# Fitting a minibinder to the ATP-binding protein TcyN

How do you cover a protein surface where greasy side chains sit right beside charged ones? Burying hydrocarbon is usually rewarding, but taking water away from a charge has a price. That is the problem posed by our target, the L-cystine import ATP-binding protein TcyN.

Here is the target sequence: MLELKNIKLSYGSTQILNGVDLSVKRGDVVSIIGPSGTGKTTLLKCINYLVKPASGTIAFDKIKMDYQQADKNAIQAIRLRTAMVFQQFNVFKNMTVIQNVMDPLVVVQRKSKDEARAIAKQELERVGLSDKLDNYPSQLSGGQLQRTGIARALAVKPDVMLFDEPTSSLDPELVGEVLKVIKDVTSSGITSLLVTHEMQFAKNISNRIVFMDRGVVAADGSPAEIFESPSNPRLAQFLSSEHSLQ

And here is the 70-residue, three-helix binder we start from: DEERRREELYARLARVLRDARRENGVYAVSQSVIDMFLMLAAEYGFNADEETAERYVKRVKRDLEEEERR

Backbone model:
């Protein structure tokens, strides 16, 4: 479904991605873990071209692109098939919860307001916000704001969900409710990539774990291979540090 | 149709900046504003990225500041 080959990126003299290879099958739930500053979020953003790699290739089903020969049509096609849930609560404060979810349906897909409302209502019910449809963002907790963002991403029916540290900005008591929604979403069979520091969650929902270190994929395997039998010393050290913080 | 989506993108971003102005007293170009723009660009099908996003957001900010001076 998705294949990244030899993805490289530097900002000035700082190498962020140093030749990343990553292959994702349809229906995979891939958690990307690793130390801060190793390029996890940057790699995720390369997929929908929010960040321009210096070199490498992407294949998304039959769409193939060399990043050094950027193809506007290929970029647009990949963006329309992907949706990102950002770390920050990306909601419009002057719109109700349901209007936030309706927005891309009306503006991009040109659905009628009635049709967009029906779809948005369904997605908001799916994330547990059926009692908040006509509320404004100022009336919501951070967890409810993030679930609104997840519903907005789901409403356009993407082929791939990209979660960029979706709980990192939440008060601890709100983390669980958002993780439950992400678990429900990923269990539906949608292909998902998740950058997270929630190690127990990543272990539980993923069929693949990718460990990034120093701008490369340093380990890639099943949760059992990564968490229970780490053969990479840097991975073992990383997991030891993260376990003590739990 | 592309022009219509472009006009809607501008309107949404202008609203985000006006909300920031009301809350903080200034048209701040924060990372959250940049992220809102990047989300919209991706959803609306426009070729924008982090490198060019700040320039676009700053242009909209200048437009709003000029409107206030009239």
């Amino acid at each position: 479904m998705l294949e990244l080959k030899n993805i490289k990126l530097s900002y000035g003299s700082t190498q962020i991605l140093n030749g990343v290879d990553l292959s994702v099958k349809r229906g995979d739930v891939v958690s990307i873990i690793g130390p801060s500053g190793t390029g996890k979020t940057t790699l995720l953003k390369c997929i929908n071209y929010l960040v321009k790699p210096a070199s490498g290739t992407i294949a998304f089903d039959k769409i193939k692109m060399d990043y050094q020969q950027a193809d506007k049509n290929a970029i647009q096609a990949i963006r329309l098939r992907t949706a990102m849930v950002f770390q920050q609560f990306n909601v419009f404060k002057n719109m109700t919860v349901i209007q936030n979810v309706m927005d891309p349906l009306v503006v991009v897909q040109r659905k009628s307001k009635d049709e967009a409302r029906a779809i948005a209502k369904q997605e908001l019910e799916r994330v547990g916000l059926s009692d908040k449809l006509d509320n404004y963002p100022s009336q919501l907790s951070g967890g409810q704001l993030q679930r609104t963002g997840i519903a907005r991403a789901l409403a356009v029916k993407p082929d791939v969900m990209l979660f960029d540290e979706p709980t990192s900005s939440l008060d601890p008591e709100l983390v669980g409710e958002v993780l439950k929604v992400i678990k429900d979403v990923t269990s539906s069979g949608i292909t998902s990539l998740l950058v997270t520091h929630e190690m127990q969650f990543a272990k539980n929902i993923s069929n693949r774990i990718v460990f990034m270190d120093r701008g490369v994929v340093a380990a890639d395997g099943s949760p059992a291979e990564i968490f229970e039998s780490p053969s990479n010393p840097r991975l073992a050290q990383f997991l030891s540090s993260e376990h003590s913080l739990q | 149709d592309e022009e219509r989506r472009r006009e809607e993108l501008y309107a949404r971003l202008a609203r985000v900046l006006r909300d920031a102005r009301r809350e903080n007293g200034v048209y701040a170009v924060s990372q959250s504003v940049i992220d809102m723009f990047l989300m919209l660009a991706a959803e609306y099908g426009f070729n924008a990225d982090e490198e060019t996003a700040e320039r676009y957001v700053k242009r909209v900010k200048r437009d709003l500041e000029e409107e206030e001076r009239r």

All the structures and binding effects here are model predictions, and none is an experimental finding. Each step makes replacements in the template, meaning the best design so far, and is compared with it.

## p.Glu3Ala and p.Glu43Trp

We begin with binder Glu3, which has no stable target contact, and Glu43 in helix 2, which pairs with target Arg152 but lies near the like-charged Asp103. They become alanine and tryptophan.

The modelled interaction gets stronger, and this becomes our template. Ala3 stays out of contact, while Trp43 rests against target Phe92, Asp103, Pro104, Val108 and Arg152. Trading repulsion for a broad nonpolar surface probably explains the gain, though the replacements are not tested separately.

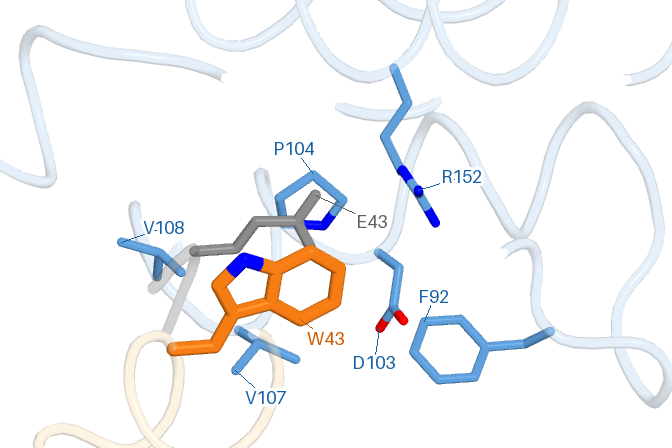
Here is p.Glu43Trp near target Phe92, Asp103, Pro104 and Arg152, with the old side chain gray, the new one orange and target residues blue. Here and below, any dashes link polar atoms that lie close in one sampled model; the text goes by what most predictions agree on, which may be fewer bonds.

## p.Asp35Arg and p.Glu54Asp

Binder Asp35, in helix 2, forms a salt bridge with target Lys45 and touches Phe86. Glu54, in helix 3, hydrogen-bonds to target Tyr11. We reverse the first charge and shorten the second side chain.

The calculation strongly disfavors this, so the template stays. The binder shifts, Arg35 lies against target Gln88, and Asp54 loses its partner. A positive charge facing Lys45 is a likely problem.

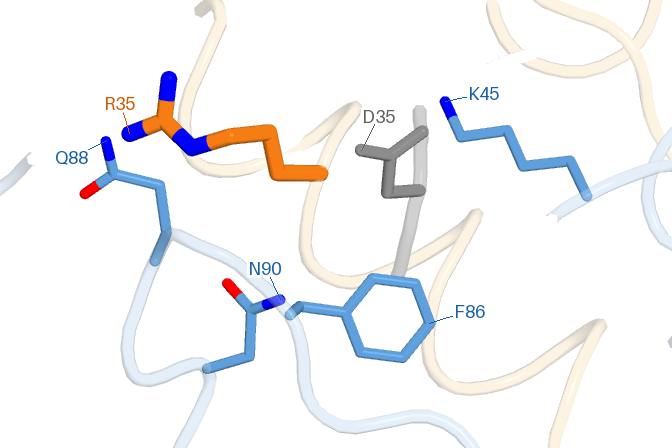
We see p.Asp35Arg with target Lys45, Phe86, Gln88 and Asn90.

## p.Arg15His and p.Met36Phe

In helix 1, binder Arg15 leans on target Asn94; in helix 2, Met36 touches target Asn90 and Phe92. Both now receive rings.

This is predicted to be very harmful, and we discard it. His15 hydrogen-bonds to Asn94 and Phe36 adds target Val91, but binder Met39 loses target Phe92 and Arg152. Perhaps the rigid phenyl ring disturbs its neighbors.

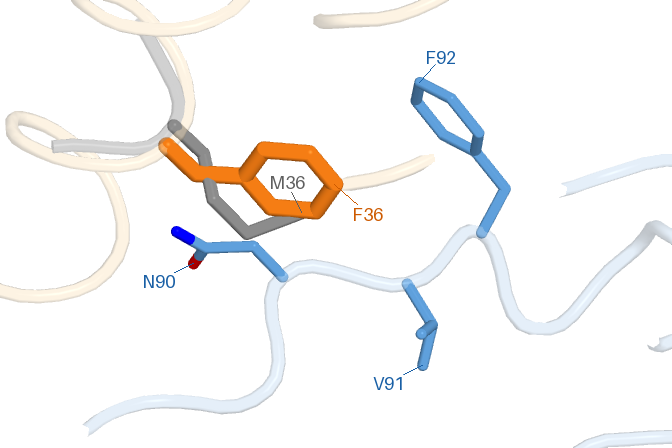
This is p.Met36Phe beside target Asn90, Val91 and Phe92.

## p.Ala42Ser and p.Glu54Asp

Binder Ala42, in helix 2, sits against target Arg79. We give it a hydroxyl and again shorten Glu54, the partner of target Tyr11.

The pair is predicted to be harmless but brings no gain, so we keep the template. Ser42 hydrogen-bonds to Arg79, while Asp54 loses Tyr11. Either both effects are small or they cancel, which hints that position 35 drove the loss in step two.

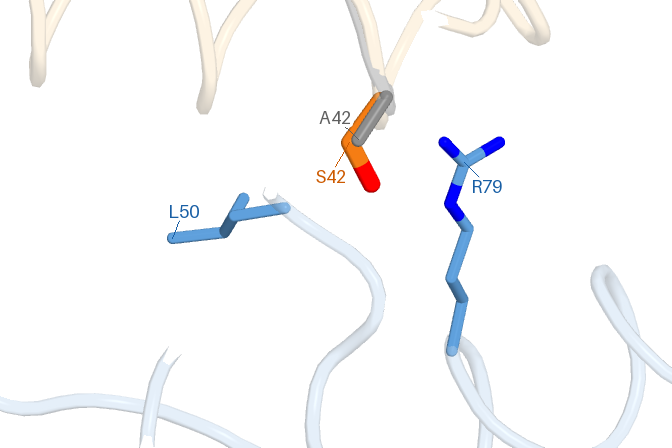
The view shows p.Ala42Ser with target Leu50 and Arg79.

## p.Asp35Glu and p.Glu50Leu

Binder Asp35 and Glu50 both form salt bridges with target Lys45. Asp35 also touches Phe86, and Glu50, in helix 3, touches Tyr11 and Val51. We lengthen one acid and make the other a leucine.

Together they are expected to help, and we carry both forward. Glu35 keeps its partners and hydrogen-bonds to target Asn90, despite approaching the acidic Asp164. Binder Leu50 retains Tyr11 and Val51, and binder Ala48 gains a backbone hydrogen bond with target Lys52. Plausibly one longer acid suffices for Lys45, while leucine better suits the nonpolar neighbors.

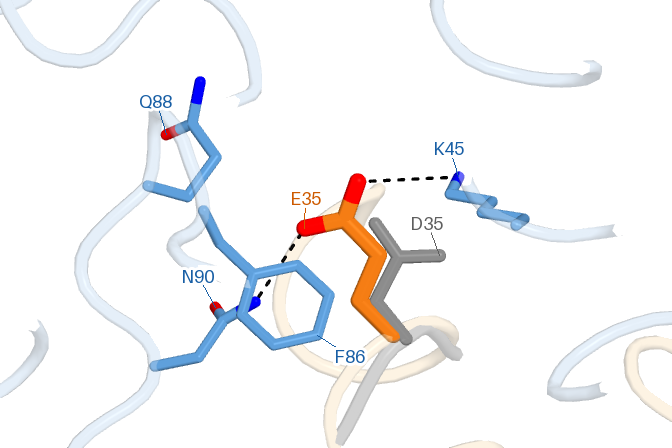
Here p.Asp35Glu appears with target Lys45, Phe86, Gln88 and Asn90.

## p.Phe46Tyr and p.Glu54Leu

Binder Phe46, in the loop after helix 2, hydrogen-bonds through its backbone to target Arg79, and Glu54 engages target Tyr11. They become tyrosine and leucine.

The modelled interaction weakens, and the template stands. Neither new residue holds a contact, and the backbone bond to target Lys52 disappears. Tyrosine has the same backbone as phenylalanine, so the loop may have been displaced.

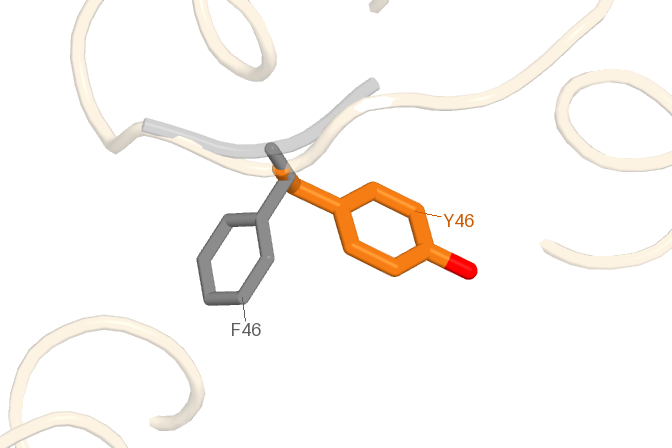
This is p.Phe46Tyr, with no target residue close enough to draw.

## p.Glu35Thr and p.Asp49Gln

Next we neutralize two binder acids: Glu35, which engages target Lys45, Phe86 and Asn90, and the loop's Asp49, which only grazes target Lys52.

We reject the pair, which is expected to hurt badly. Gln49 settles against Lys52 and Thr35 touches Phe86 and Asn90, but the salt bridge is gone. Threonine probably lacks both the reach and the charge for Lys45.

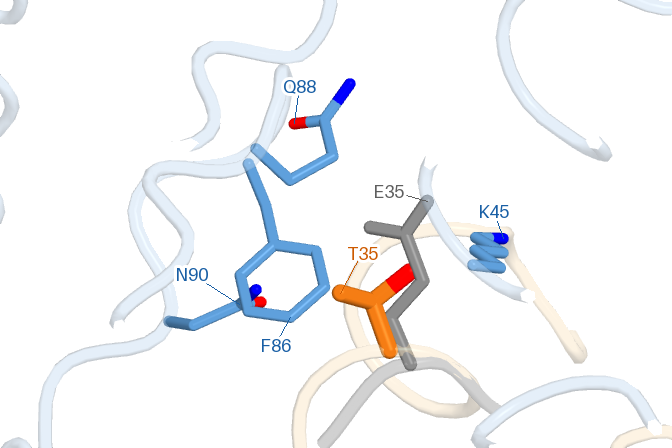
We see p.Glu35Thr among target Lys45, Phe86, Gln88 and Asn90.

## p.Glu35Gln and p.Glu54Tyr

Now binder Glu35, the partner of target Lys45, becomes an amide of similar size. Glu54, bonded to target Tyr11, becomes tyrosine.

The calculation disfavors the result, leaving the template in place. Gln35 only brushes Lys45 and Asn90, and Tyr54 finds no lasting partner. Length without charge seems insufficient at 35, although position 54 may contribute.

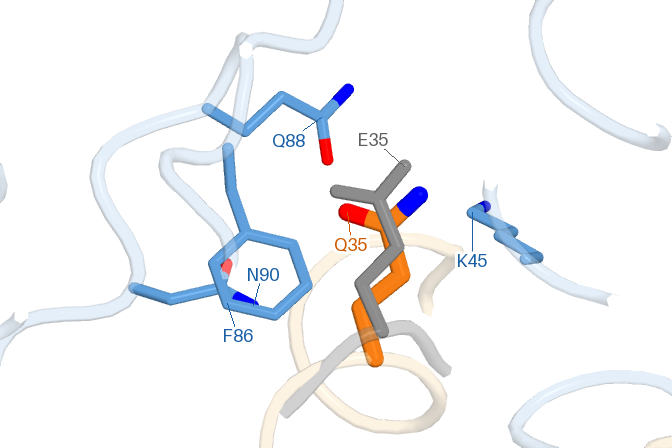
The close-up shows p.Glu35Gln with target Lys45, Phe86, Gln88 and Asn90.

## p.Ala42Leu and p.Glu51Arg

Binder Ala42 touches target Arg79, while Glu51, in helix 3, lies on target Tyr11 and hydrogen-bonds to the backbone of Gly12. We enlarge the first and reverse the charge of the second.

This is predicted to be harmful and is set aside. Leu42 still touches only Arg79, and Arg51 scarcely meets Tyr11. Losing the Gly12 bond may matter, since arginine cannot accept hydrogen bonds as a carboxylate does.

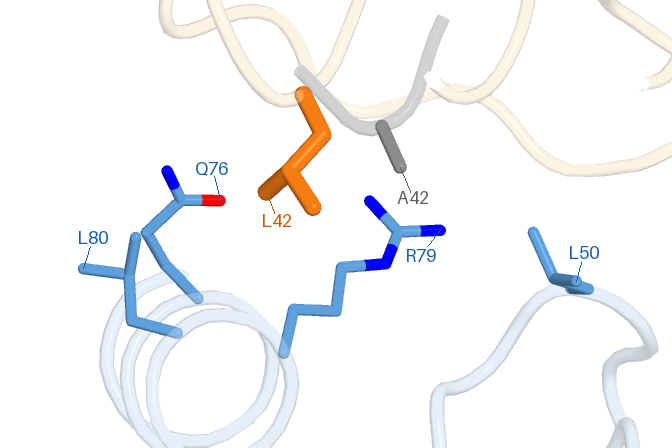
Here is p.Ala42Leu near target Leu50, Gln76, Arg79 and Leu80.

## p.Met36Tyr and p.Gly45Met

Binder Met36 nestles against target Asn90, Val91 and Phe92, and the loop's Gly45 skims target Arg79. Both become bulkier.

The pair is strongly disfavored, and we keep the template. The model cannot place this binder reliably, so there are no contacts to interpret. A ring may crowd position 36, or the loop may need glycine's flexibility.

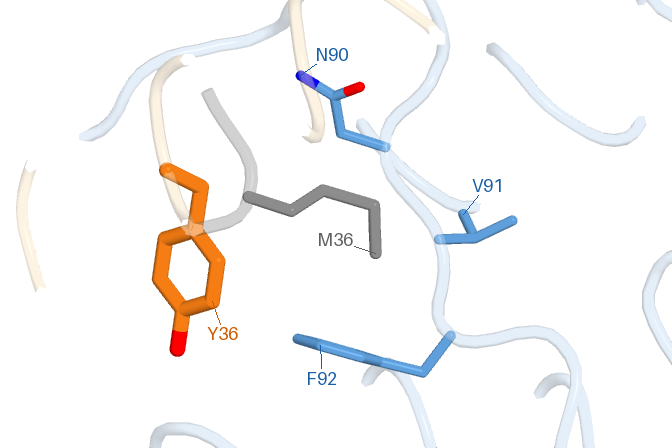
With the variant laid onto the template's pose, p.Met36Tyr appears beside target Asn90, Val91 and Phe92.

## p.Trp43Arg and p.Asp49Glu

Binder Trp43 covers target Phe92, Asp103, Pro104 and Val108, and Asp49 is at the fringe of target Lys52. We substitute arginine and glutamate.

Predicted binding weakens, so neither stays. Arg43 pairs with Asp103 and keeps Pro104 and Val108, but loses Phe92 and approaches the positive Arg152. Glu49 touches Lys52 and hydrogen-bonds to target Tyr49. Either charge at 43 apparently meets a like charge, which tryptophan avoids.

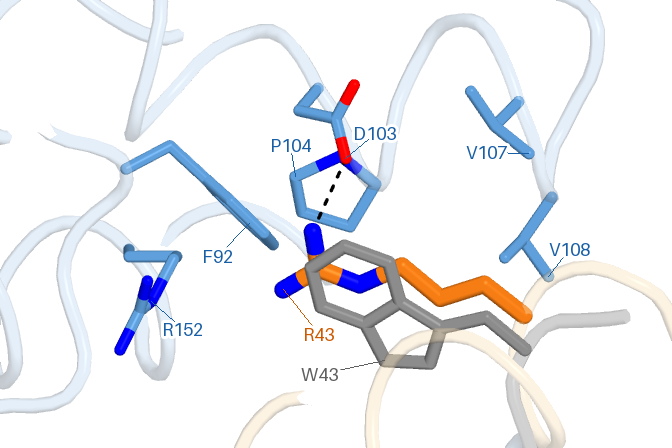
We see p.Trp43Arg amid target Phe92, Asp103, Pro104, Val108 and Arg152.

## p.Leu40Gln and p.Phe46Glu

Binder Leu40, in helix 2, touches target Phe92, and Phe46 offers its backbone to target Arg79. Both turn polar.

This is expected to hurt severely, and the template is unchanged. No dependable bound arrangement emerges. These greasy side chains may support the interface, the binder's own fold, or both.

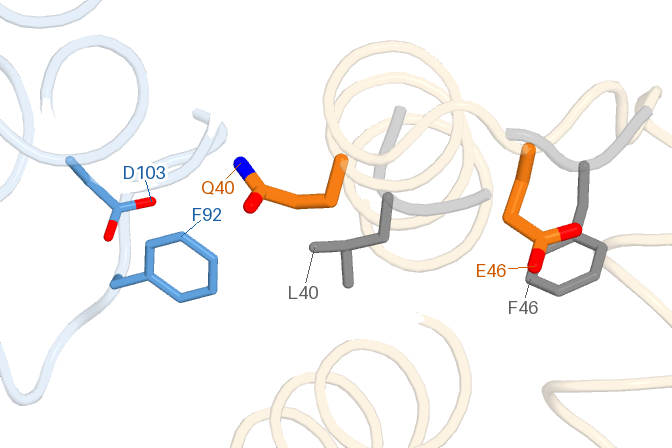
The view shows p.Leu40Gln and p.Phe46Glu with target Phe92 and Asp103.

## p.Trp43Glu and p.Glu54Arg

Binder Trp43, spread across target Phe92, Asp103, Pro104 and Val108, returns to glutamate. Glu54, the partner of target Tyr11, becomes arginine.

The modelled interaction gets much weaker, and we drop both. Glu43 regains the Arg152 salt bridge along with the Asp103 repulsion, and Arg54 has no stable contact. That fits our reading of step one: nonpolar coverage seems worth more here than an ion pair.

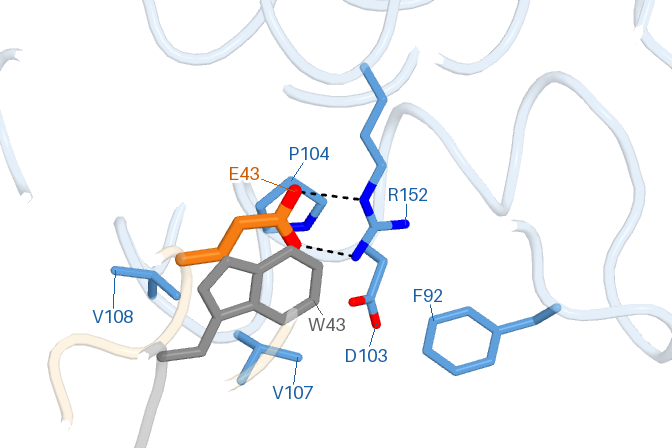
This is p.Trp43Glu near target Phe92, Asp103, Pro104, Val108 and Arg152.

## p.Arg12Tyr and p.Leu40Ala

Binder Arg12, in helix 1, and Leu40 both touch target Phe92, and Arg12 also pairs with Asp103. They become tyrosine and alanine.

The calculation comes down heavily against this, so the template holds. Tyr12 keeps Phe92, Ala40 loses it, and the binder moves, with its Arg15 taking over Asp103. The rearrangement suggests that the original pair helps set the binder's position.

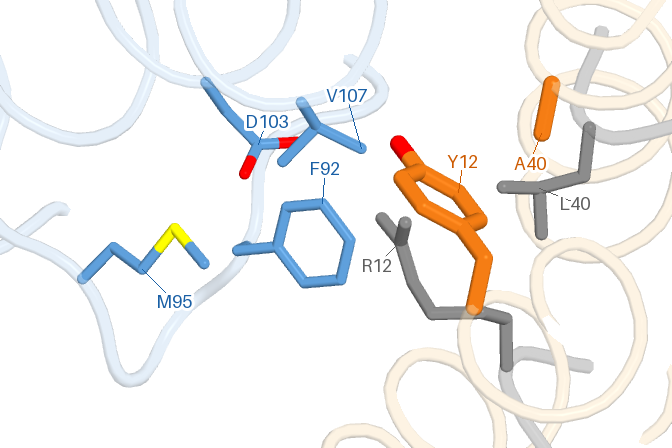
Here are p.Arg12Tyr and p.Leu40Ala with target Phe92, Met95, Asp103 and Val107.

## p.Met36Leu and p.Glu54Arg

Binder Met36, against target Asn90, Val91 and Phe92, becomes leucine, while Glu54, beside target Tyr11, again becomes arginine.

Predicted to be harmful, these are not kept. Leu36 loses Val91 and Arg54 loses Tyr11. Branched leucine may fit less well than flexible methionine, but either replacement could be responsible.

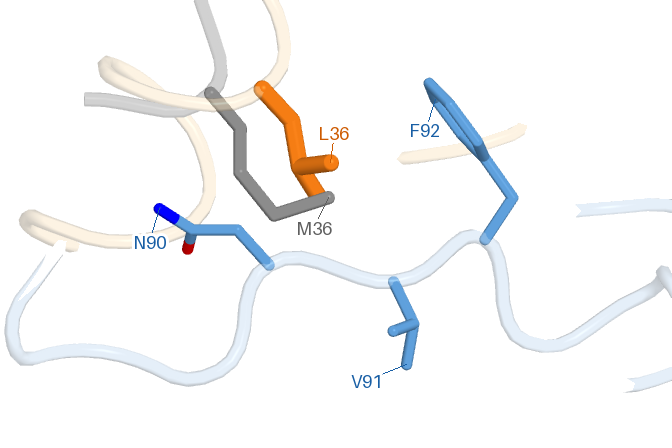
We see p.Met36Leu against target Asn90, Val91 and Phe92.

## p.Met36Leu and p.Leu38Ala

We repeat that replacement of binder Met36, beside target Asn90, Val91 and Phe92, and trim Leu38 in helix 2, which touches target Leu50 and Val51.

The pair is expected to hurt, and the template remains. This time Leu36 keeps all of methionine's partners, while Ala38 only grazes target Leu50. Lost hydrophobic contact at 38 is a reasonable explanation, though leucine at 36 is never tested alone.

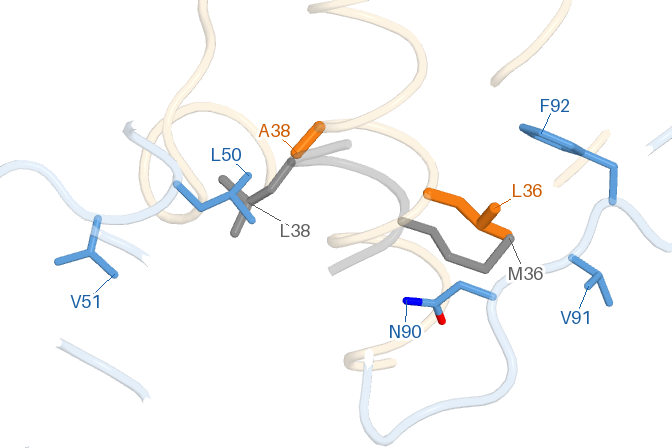
The close-up shows p.Met36Leu and p.Leu38Ala with target Leu50, Val51, Asn90, Val91 and Phe92.

## p.Ala42Lys and p.Glu51Ala

Binder Ala42, next to target Arg79, becomes lysine. Glu51, which engages target Tyr11 and Gly12, becomes alanine.

The modelled interaction is weaker, so we pass on both. Lys42 hydrogen-bonds to the backbones of target Arg79 and Thr82, but Ala51 loses contact. The new bonds may not repay that loss.

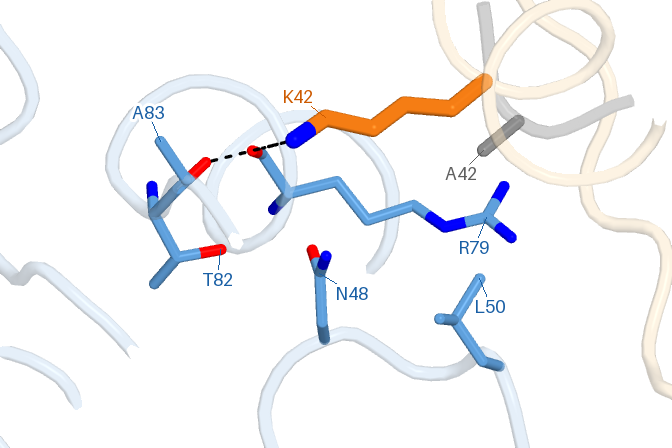
Here is p.Ala42Lys near target Leu50, Arg79, Thr82 and Ala83.

## p.Arg12Tyr and p.Glu51Asn

Binder Arg12 touches target Phe92 and pairs with Asp103; Glu51 engages target Tyr11 and Gly12. Both lose their charges.

A large loss is predicted, and the template stays. The model settles on no trustworthy placement, so contacts cannot explain it. Possibly two separate anchors weaken at once.

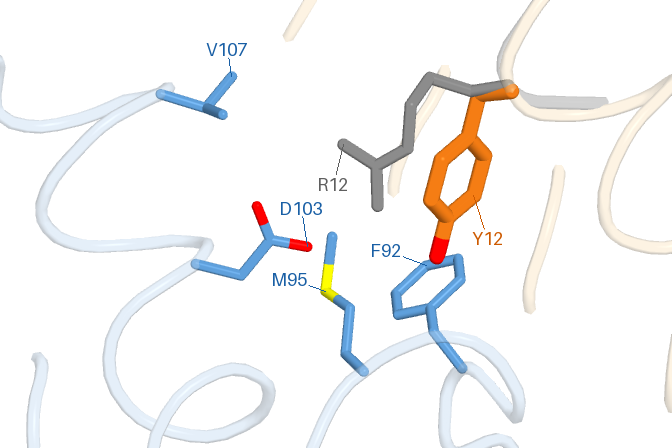
Laid onto the template's pose, the variant shows p.Arg12Tyr near target Phe92, Met95, Asp103 and Val107.

## What this target wants

The best design comes from step five and carries p.Glu3Ala, p.Asp35Glu, p.Glu43Trp and p.Glu50Leu. Its modelled interface is confident, and it is predicted to bind far better than the start.

Here is its sequence: DEARRREELYARLARVLRDARRENGVYAVSQSVIEMFLMLAAWYGFNADLETAERYVKRVKRDLEEEERR

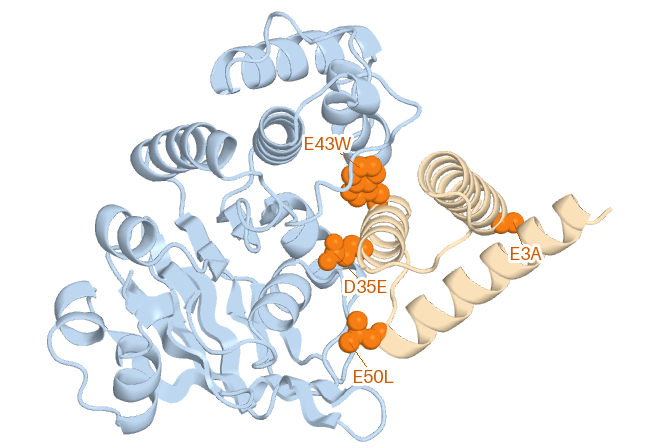
The final complex shows the target in pale blue, the binder in pale orange and the replaced side chains as orange spheres.

Because replacements come in pairs, preferences at single positions are inferences. The predictions favor a nonpolar cluster around target Phe92: binder Val16, Met36, Met39, Leu40 and Trp43, whose neutral ring also covers Pro104 and Val108. They favor a second patch, with binder Leu38 and Leu50 against target Val51.

Around these patches, they favor binder Glu35 facing target Lys45, Arg12 facing Asp103, and Glu51 reaching Tyr11 and Gly12. Position 42, beside target Arg79, does best small. Binder Glu54 also meets Tyr11, though aspartate appears tolerable there.

The calculations disfavor designs with a charge at binder position 43, no acid at 35, a ring at 12 or 36, smaller or polar residues in the greasy patches, or changes to Gly45 and Phe46 in the loop.